# Editing a nanobody against a Nonlabens DUF4468 protein

An arginine stands out on a loop of the target, a DUF4468 domain-containing protein from Nonlabens sp. YIK11, at a site that mixes basic, aromatic and aliphatic side chains. The binder is a 113-residue nanobody. All structures and binding effects here are computed, and only experiments could confirm them.

Target sequence: MSVNAQELTEKFTVNSEGVNGQIVIEAEGSAMELYQNAKRHLQDRFVNPDNAILLDMEGETLRYKAFSPTLWTYKAMLVSADYYLGYVMTIDFKDGRMRLTYSNMESRSKFSDGTRAGYDLDQTIKGLYRKNGKITSRFEGMPEAFENYMNLEALIIKSGSQGETKKDDW

Starting nanobody: DVQLVESGGGLVQPGGSLRLSCAASESISGINPYAWYRQGPGEQRELVAVITSAGSTNYADSVKGRFTISRDNAKNMVYLLMSNLRPEDTAVYYCNRGEDDPWGQGTQVTVSS

Co-folded model of the target and the binder:
């Protein structure tokens, strides 16, 4: 991948203070160019774009609902659970920049017995930390895993909005 | 650290019942599961029952069908209802959050005629 997290001037954070879900990223192009490229990118990415795209204001805003792949696995005490992120992404476009906003963020879980649950992500992350700031050991890497996914998604959106899609001649 | 205080143990006859309580100093509404353990004389501590944040439960084979773990998030309590108690259930019982917190003093359960 030609894009990495070092290209973001602002980054999403997931830590003991909770979740920061809004950033501004710089991108070359007019608002309309960024919008058109991002929309094409999203349509190519989703199996069913009509279900995923919640709002489409031409040249101004795209909003979509998505789920990450498994980001963290818990195995202990006769239980196993996979955790992933459910969210809404809003992309607001202006000349030379985009504002990315996560909302409705949930830590979604799938347990080995088939049980599923969802909890507010900010509350979930804060609840992993003890009063002394130490994270519960079985979830030690979970905040970083969620943070990495959130920033990778921002880079993918940036790349898609700048038309970084391979074109094949045939 | 989270303080977990066990209570409700005592002396009971075989076939009897007890309900153990685990009071937490912080909210238990997060994604961490909670469990009861026990340690008999000269034995290693063993897992007895677990309850997840979603309410799913699992039990050691030796207590399945006789013990019930439950939780009350509003009261920050985890419970273990023990029924049809046997002398083999005699132990100090502890609750913990996946062994992440220091072990408390526990609560003694003695099943004897």
């Amino acid at each position: 991948m030609s894009v990495n997290a070092q290209e973001l001037t602002e980054k999403f954070t997931v830590n003991s203070e909770g979740v920061n879900g809004q950033i501004v990223i710089e991108a070359e192009g007019s608002a309309m160019e960024l919008y058109q490229n991002a929309k094409r990118h999203l349509q190519d990415r989703f199996v069913n774009p009509d279900n995923a795209i919640l709002l489409d204001m031409e040249g101004e805003t795209l909003r979509y609902k998505a789920f990450s792949p498994t980001l963290w696995t818990y195995k202990a005490m006769l239980v196993s659970a996979d955790y992933y992120l459910g969210y809404v992404m809003t992309i607001d476009f202006k000349d030379g920049r985009m504002r990315l906003t996560y909302s409705n963020m949930e830590s979604r879980s799938k347990f080995s017995d088939g049980t599923r649950a969802g909890y507010d992500l900010d509350q979930t992350i804060k609840g992993l930390y003890r009063k002394n700031g130490k994270i519960t050991s079985r979830f030690e890497g979970m905040p970083e895993a969620f943070e990495n996914y959130m920033n990778l998604e921002a880079l993918i959106i940036k790349s898609g909005s700048q038309g970084e899609t391979k074109k094949d001649d045939w | 650290d989270v303080q977990l205080v066990e209570s409700g143990g005592g002396l009971v006859q075989p076939g009897g019942s007890l309900r153990l309580s685990c009071a937490a100093s912080e909210s238990i509404s997060g994604i961490n599961p909670y469990a009861w353990y026990r340690q008999g004389p000269g034995e290693q501590r063993e897992l007895v029952a677990v309850i997840t944040s979603a309410g799913s439960t699992n039990y050691a084979d030796s207590v399945k069908g006789r013990f019930t773990i439950s939780r009350d998030n509003a009261k920050n309590m985890v419970y273990l209802l023990m029924s049809n108690l046997r002398p083999e259930d005699t132990a100090v019982y502890y609750c913990n959050r996946g062994e992440d917190d220091p072990w408390g003093q526990g609560t003694q359960v003695t099943v004897s005629s």

Numbering runs sequentially along each chain and follows no antibody scheme. Every edit is in the binder, and each mutant is compared with the template, the best design so far.

## p.Asn32Gly, p.Glu99Tyr and p.Asp100Gly

What happens with glycines in CDR1 and CDR3, plus a CDR3 tyrosine?

Predicted binding is greatly reduced, so the starting template stays. In it, Asn32 hydrogen-bonds to target Thr136, Asp100 hydrogen-bonds to target Ser137, and Glu99 grazes target Arg138. Glycine cannot supply those side-chain bonds, but the mutant has no reliable pose and no single edit can be blamed.

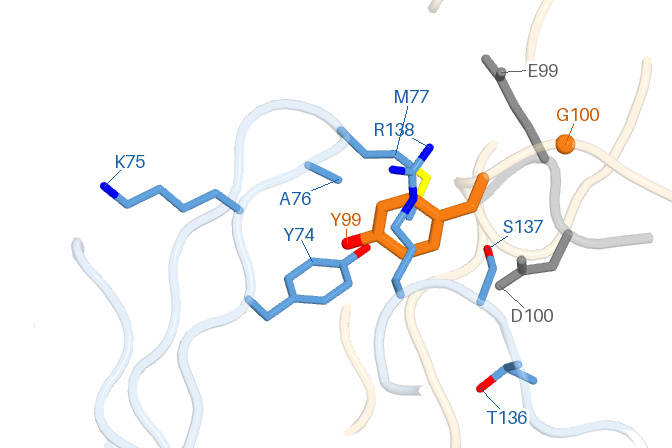
p.Glu99Tyr and p.Asp100Gly, overlaid on the template's pose near target Thr136, Ser137 and Arg138, with old side chains gray, new ones orange and the target blue. The close-ups each come from a single predicted structure, whose polar contacts are dashed; the text follows the consensus of the predictions, so the two can differ.

## p.Asn32Trp, p.Pro33Tyr and p.Arg97Thr

How do two CDR1 aromatics and a CDR3 threonine fare together?

They sharply reduce predicted binding and are dropped. The template's Asn32 lies against target Thr136 and Phe139, Pro33 against target Tyr74 and Met77, and Arg97 near the like-charged target Arg130. Crowding in CDR1 might outweigh any relief of repulsion, though the mutant's placement is too uncertain to tell.

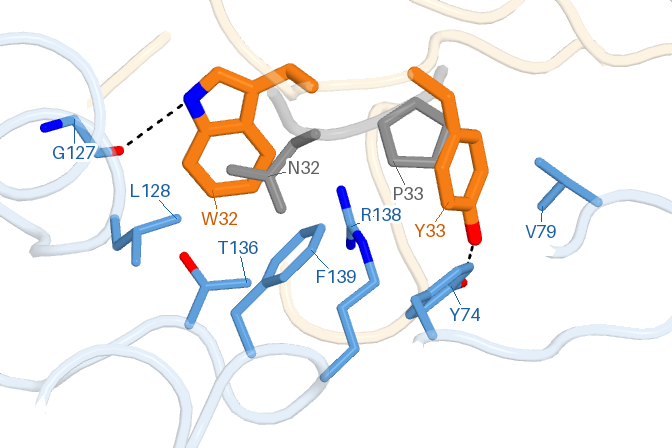
p.Asn32Trp and p.Pro33Tyr near target Tyr74, Thr136 and Phe139.

## p.Thr52Val

Does replacing a CDR2 hydroxyl with a methyl matter?

Predicted binding is essentially unchanged, and the template stays. Valine meets target Val79 and Phe111 just as the similarly shaped threonine does, suggesting the hydroxyl is dispensable. A few contacts lapse elsewhere, including the bond from binder Ser56 to target Thr115.

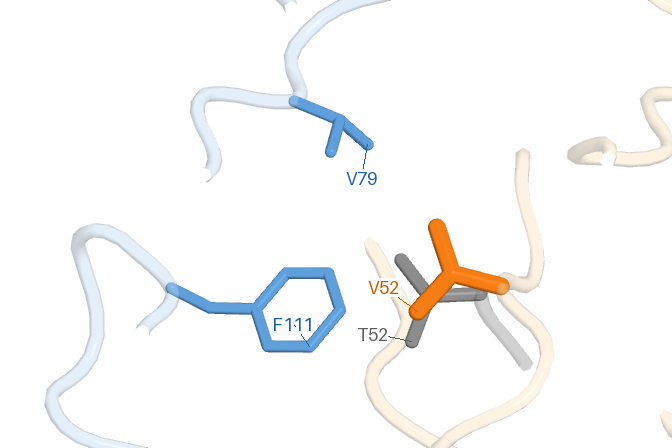
p.Thr52Val beside target Val79 and Phe111.

## p.Ala54Pro

What does a proline do in CDR2?

It improves predicted binding, and this mutant becomes the template. Alanine touches only target Phe111, whereas the proline ring also reaches target Thr115 and Ala117. Broader coverage of these strands probably helps, and proline may also stiffen the loop.

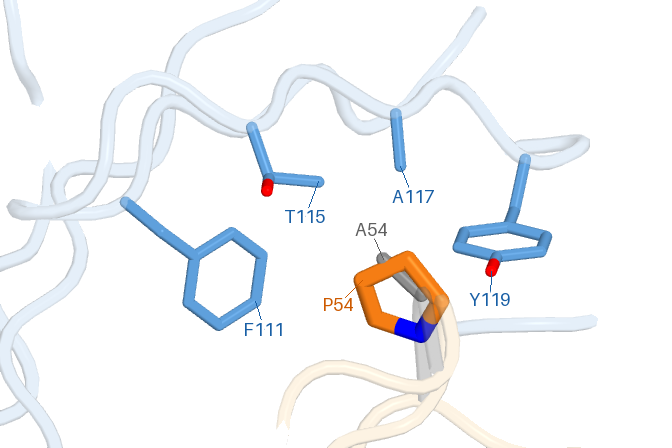
p.Ala54Pro with target Phe111, Thr115, Ala117 and Tyr119.

## p.Pro33Ser, p.Tyr34Arg and p.Ser53Ala

What follows from two CDR1 edits and one in CDR2?

Predicted binding falls steeply, and none is kept. The edits remove the ring of Pro33, which meets target Tyr74 and Met77, and the hydroxyl of Ser53, which hydrogen-bonds to target Tyr119. Tyr34 has no lasting contact to lose. Without a dependable pose, the cause stays open.

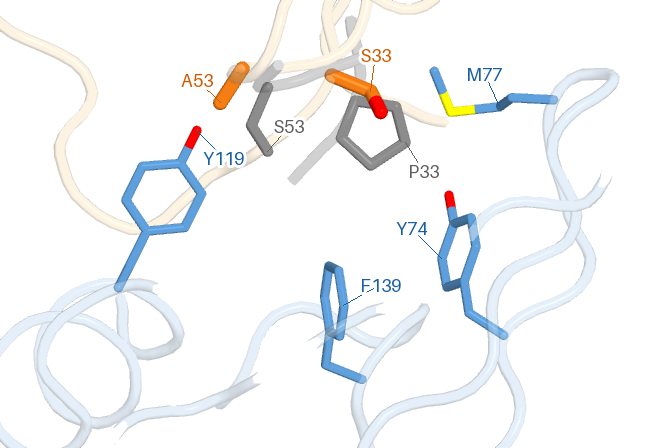
p.Pro33Ser and p.Ser53Ala near target Tyr74, Met77 and Tyr119.

## p.Pro33Leu, p.Thr52Leu and p.Asp100Gln

How does the interface respond to two leucines and a glutamine?

The mutant is set aside, with much reduced predicted binding and no trustworthy pose. Leucine is bulkier than Pro33, which faces target Tyr74, or Thr52, which faces target Phe111. Glutamine also lacks the charge behind the template's salt bridge from Asp100 to target Arg130. Any of these could contribute.

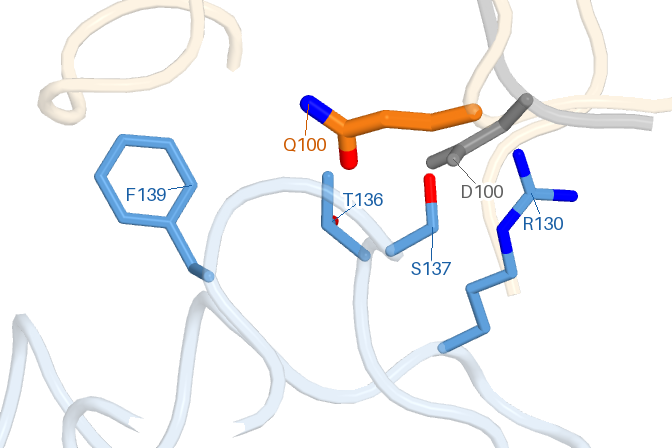
p.Asp100Gln, superimposed on the template's pose near target Arg130, Thr136 and Ser137.

## p.Tyr34Ser

What if this CDR1 tyrosine shrinks to serine?

Predicted binding holds about level, so the template is retained. Neither residue touches the target consistently, which probably explains the tolerance, although neighboring Pro33 loses touch with target Met77.

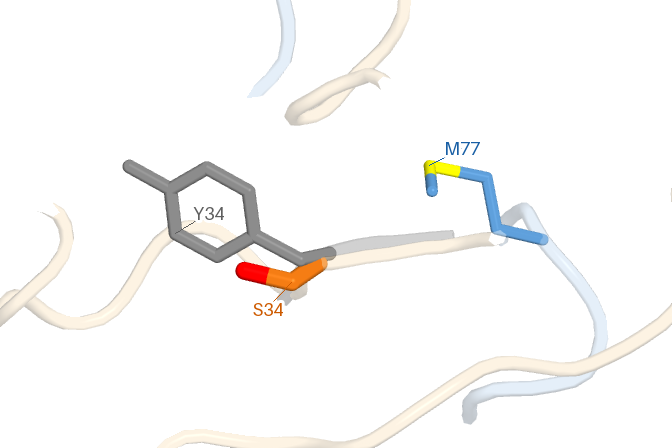
p.Tyr34Ser with target Met77.

## p.Glu99Arg

What is the effect of reversing this CDR3 charge?

Predicted binding is reduced, and the template keeps its glutamate. Glu99 rests against target Met77 and forms a salt bridge with target Arg138, while the new arginine makes no stable contact. A positive charge seems poorly suited to this basic loop.

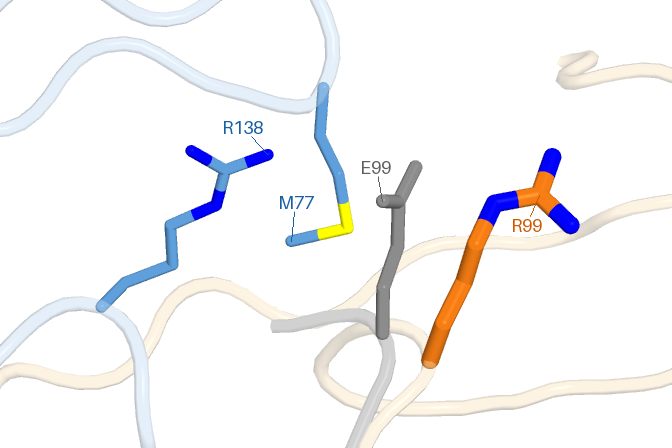
p.Glu99Arg near target Met77 and Arg138.

## p.Pro33Met, p.Ala35Trp and p.Asp100His

How do larger side chains at these three positions perform?

Predicted binding drops heavily, and the edits are discarded. Tryptophan adds bulk where Ala35 just brushes target Met77, methionine replaces the proline against target Tyr74, and histidine removes the acid paired with target Arg130. No clear pose emerges. Every mutant lacking Pro33 has done badly, but always with other edits present.

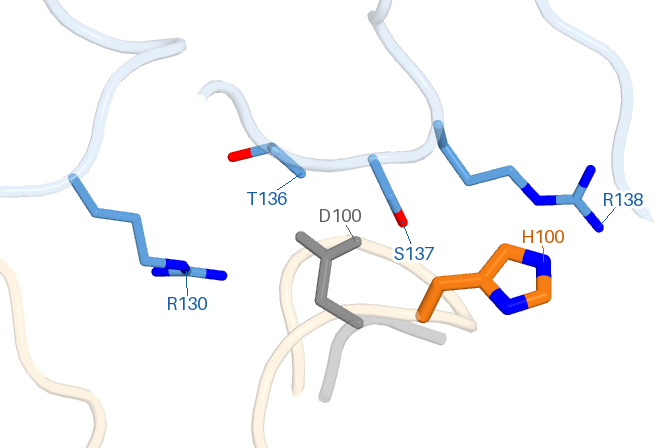
p.Asp100His near target Arg130, Thr136, Ser137 and Arg138.

## p.Val50Glu

What does an acid do at this CDR2 position?

It greatly reduces predicted binding and is not adopted. Valine nestles against target Met77 and Val79. Glutamate trades that for a hydrogen bond to target Tyr74, and binder Pro33 and Thr52 also lose nonpolar contacts. The new bond probably cannot repay the cost of placing a charge in a greasy patch.

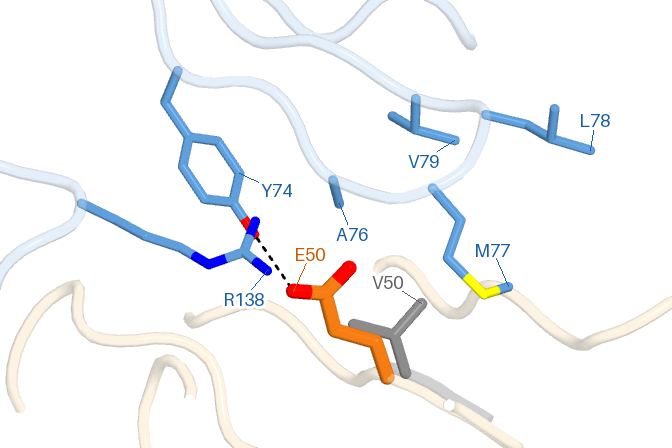
p.Val50Glu among target Tyr74, Met77, Leu78 and Val79.

## p.Ile31Glu

And what does glutamate do at position 31 in CDR1?

Here predicted binding is far weaker, so isoleucine stays. Ile31 fills a largely hydrophobic pocket of target Tyr83, Tyr119, Thr124, Leu128, Phe139 and Met142. The mutant cannot be placed with confidence, but this lone edit suggests that the pocket is an anchor and resists a buried charge.

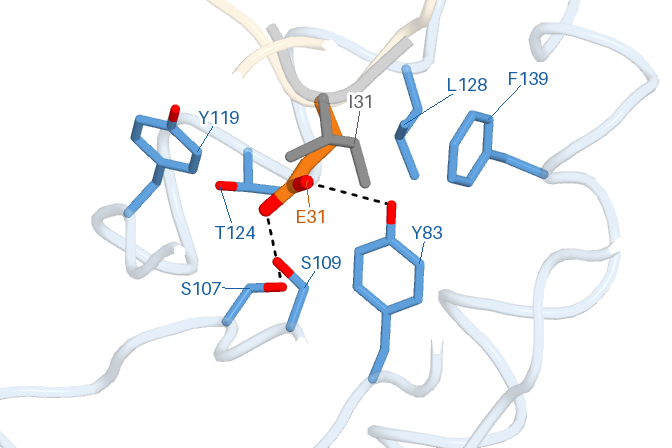
p.Ile31Glu among target Tyr83, Tyr119, Thr124, Leu128 and Phe139.

## p.Asn32Phe

How does phenylalanine compare with this CDR1 asparagine?

Predicted binding is improved, making this mutant the template. The hydrogen bond to target Thr136 goes, but the ring still touches Thr136 and Phe139 and extends to target Gly127 and Leu128. The added nonpolar contact likely outweighs the lost bond. Binder Asp1 also gains contacts, and Arg97 is no longer close to target Arg130.

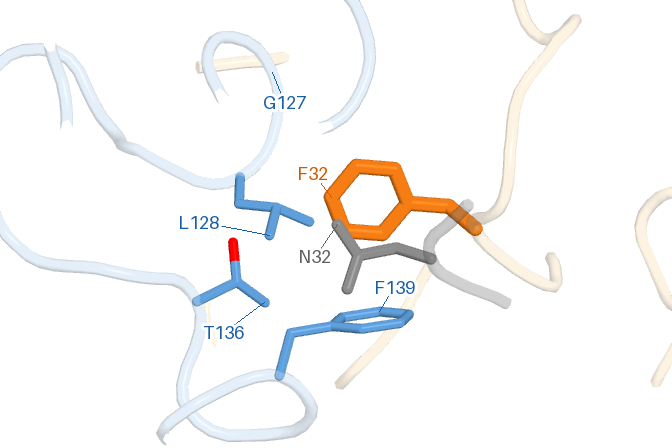
p.Asn32Phe with target Gly127, Leu128, Thr136 and Phe139.

## p.Asp101Ser

What happens when serine replaces this CDR3 aspartate?

The edit reduces predicted binding and is left behind. Asp101 only skims target Arg130, and serine makes no persistent contact. So small a change explains little, though attraction between opposite charges can act without close contact.

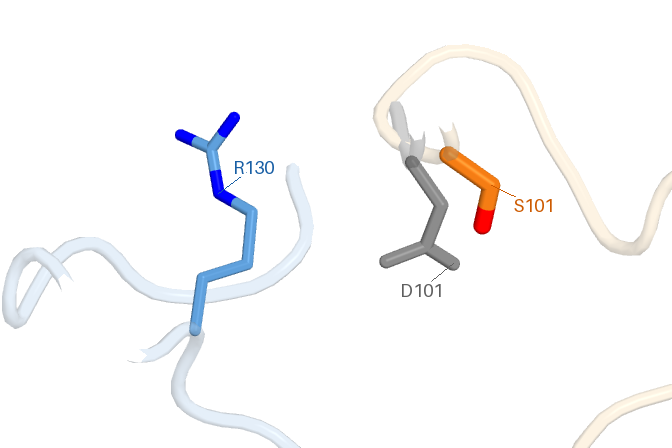
p.Asp101Ser near target Arg130.

## p.Ser29Tyr

Does an aromatic ring at this CDR1 position make a difference?

There is no appreciable change in predicted binding, and the template stands. Tyrosine leans on target Tyr119, which serine hardly reaches. Gains and losses elsewhere may cancel: binder Glu99 picks up contacts with target Thr136 and Ser137, while Phe32 loses target Gly127.

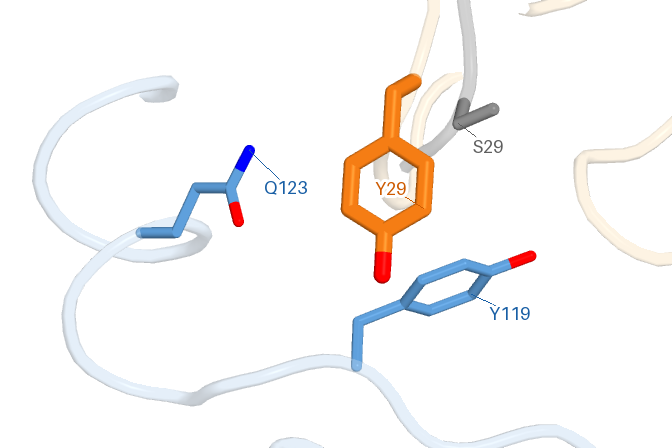
p.Ser29Tyr near target Tyr119 and Gln123.

## p.Ala35Glu, p.Gly98Asp and p.Glu99Asp

What comes of adding two acids and shortening another?

Predicted binding improves, and all three edits enter the template. Ala35 and Gly98 have only glancing contacts. In their place, Glu35 forms a salt bridge with target Arg138, while Asp98 pairs with target Arg130 and hydrogen-bonds to Ser137 and the backbone of Ser137 and Arg138. Asp99 preserves the existing bridge to target Arg138.

Binder Tyr37 also bonds to that arginine, and Asp101 bridges to target Arg130, though some nonpolar contacts fade. Charge complementarity is the likely explanation, but the credit cannot be divided among the edits.

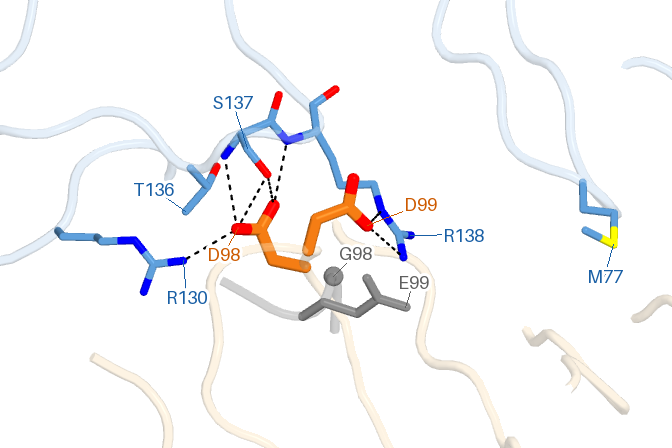
p.Gly98Asp and p.Glu99Asp near target Arg130, Thr136, Ser137 and Arg138.

## p.Asp100Val

How does valine fare in this acidic stretch of CDR3?

With predicted binding reduced, it is not carried forward. Asp100 now forms a salt bridge with target Lys134, whereas valine merely grazes target Arg130. Binder Asp99 also loses its bridge to target Arg138, and Ser53 its bond to target Tyr119. The charge probably helps hold CDR3 against the basic loop.

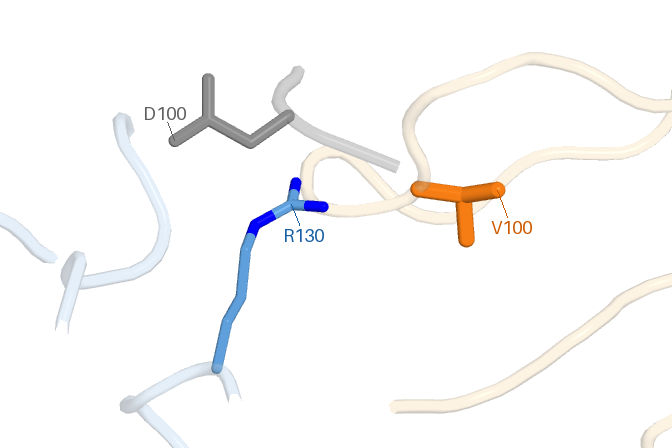
p.Asp100Val near target Arg130, with the template overlaid on the mutant's pose.

## p.Phe32Val, p.Asn58Asp and p.Asp99Phe

What results from one edit in each CDR?

Predicted binding is strongly reduced, leaving the template in place. Val32 keeps target Thr136 and Phe139 but no longer reaches Leu128. Phe99 lies against target Arg138 without the salt bridge. Asp58 retains the bond to the backbone of target Leu78, but brings a charge beside nonpolar Met77 and Val79. Each is a plausible cost, and none is isolated.

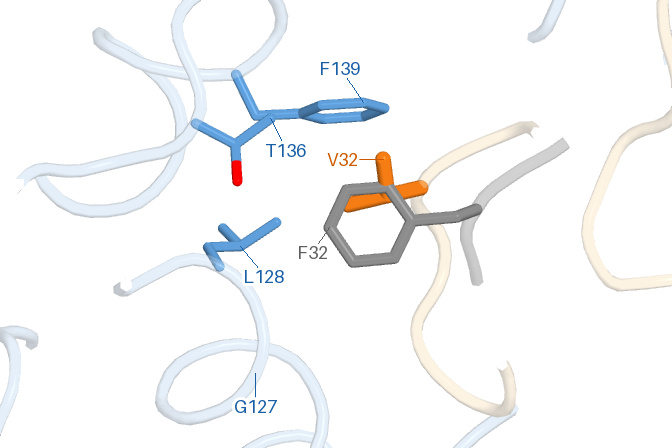
p.Phe32Val with target Gly127, Leu128, Thr136 and Phe139.

## p.Pro54Ala

What happens if position 54 returns to alanine?

Predicted binding is reduced, so proline remains. Alanine keeps target Phe111 but gives up Thr115 and Ala117, and several other contacts rearrange. This mirrors the forward edit and supports the value of proline in a second background.

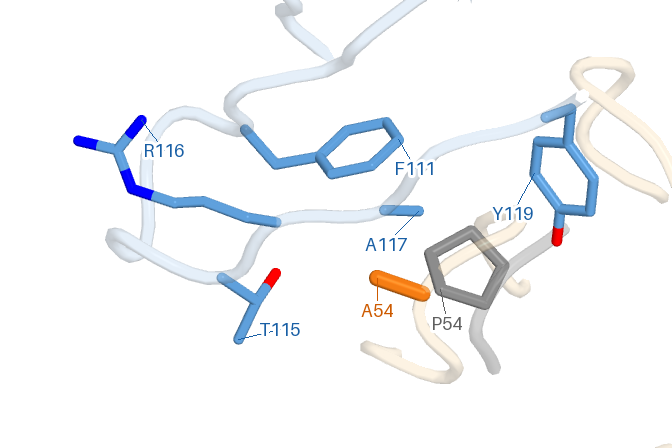
p.Pro54Ala with target Phe111, Thr115, Ala117 and Tyr119.

## The resulting design

The best design carries p.Asn32Phe, p.Ala35Glu, p.Ala54Pro, p.Gly98Asp and p.Glu99Asp. Its predicted binding is much improved over the start, and its interface is modelled with confidence.

Final nanobody: DVQLVESGGGLVQPGGSLRLSCAASESISGIFPYEWYRQGPGEQRELVAVITSPGSTNYADSVKGRFTISRDNAKNMVYLLMSNLRPEDTAVYYCNRDDDDPWGQGTQVTVSS

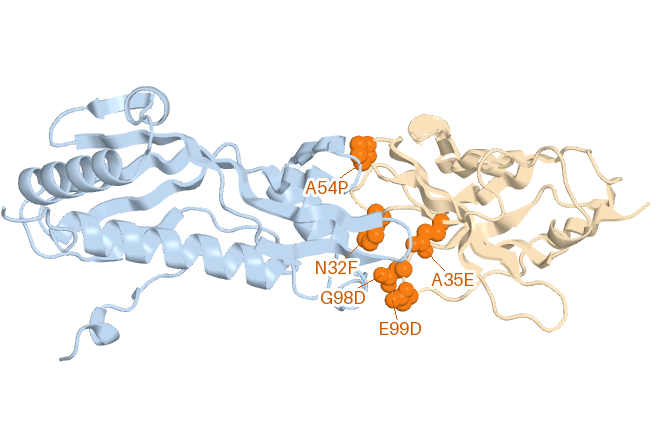
The whole final complex, with the target pale blue, the binder pale orange and side chains that differ from the start as orange spheres.

## What this target wants from a binder

The predictions favor nonpolar side chains at binder positions 31, 32, 50 and 54. Ile31 fills the pocket around target Leu128, Phe139 and Met142, with Phe32 alongside. Val50 covers target Leu78 and Val79, and Pro54 spans target Phe111, Thr115 and Ala117. Keeping Pro33 against target Tyr74 looks prudent, though it is never edited alone.

Opposite target Arg130, Lys134 and Arg138, they favor acids at binder positions 35 and 98 to 101. Single edits support this at 99, 100 and 101, while 35 and 98 are supported only as part of a group.

They argue against putting a charge at binder position 31 or 50, or stripping acids from CDR3. Serine at 34, valine at 52 and tyrosine at 29 are tolerated, with no clear predicted gain.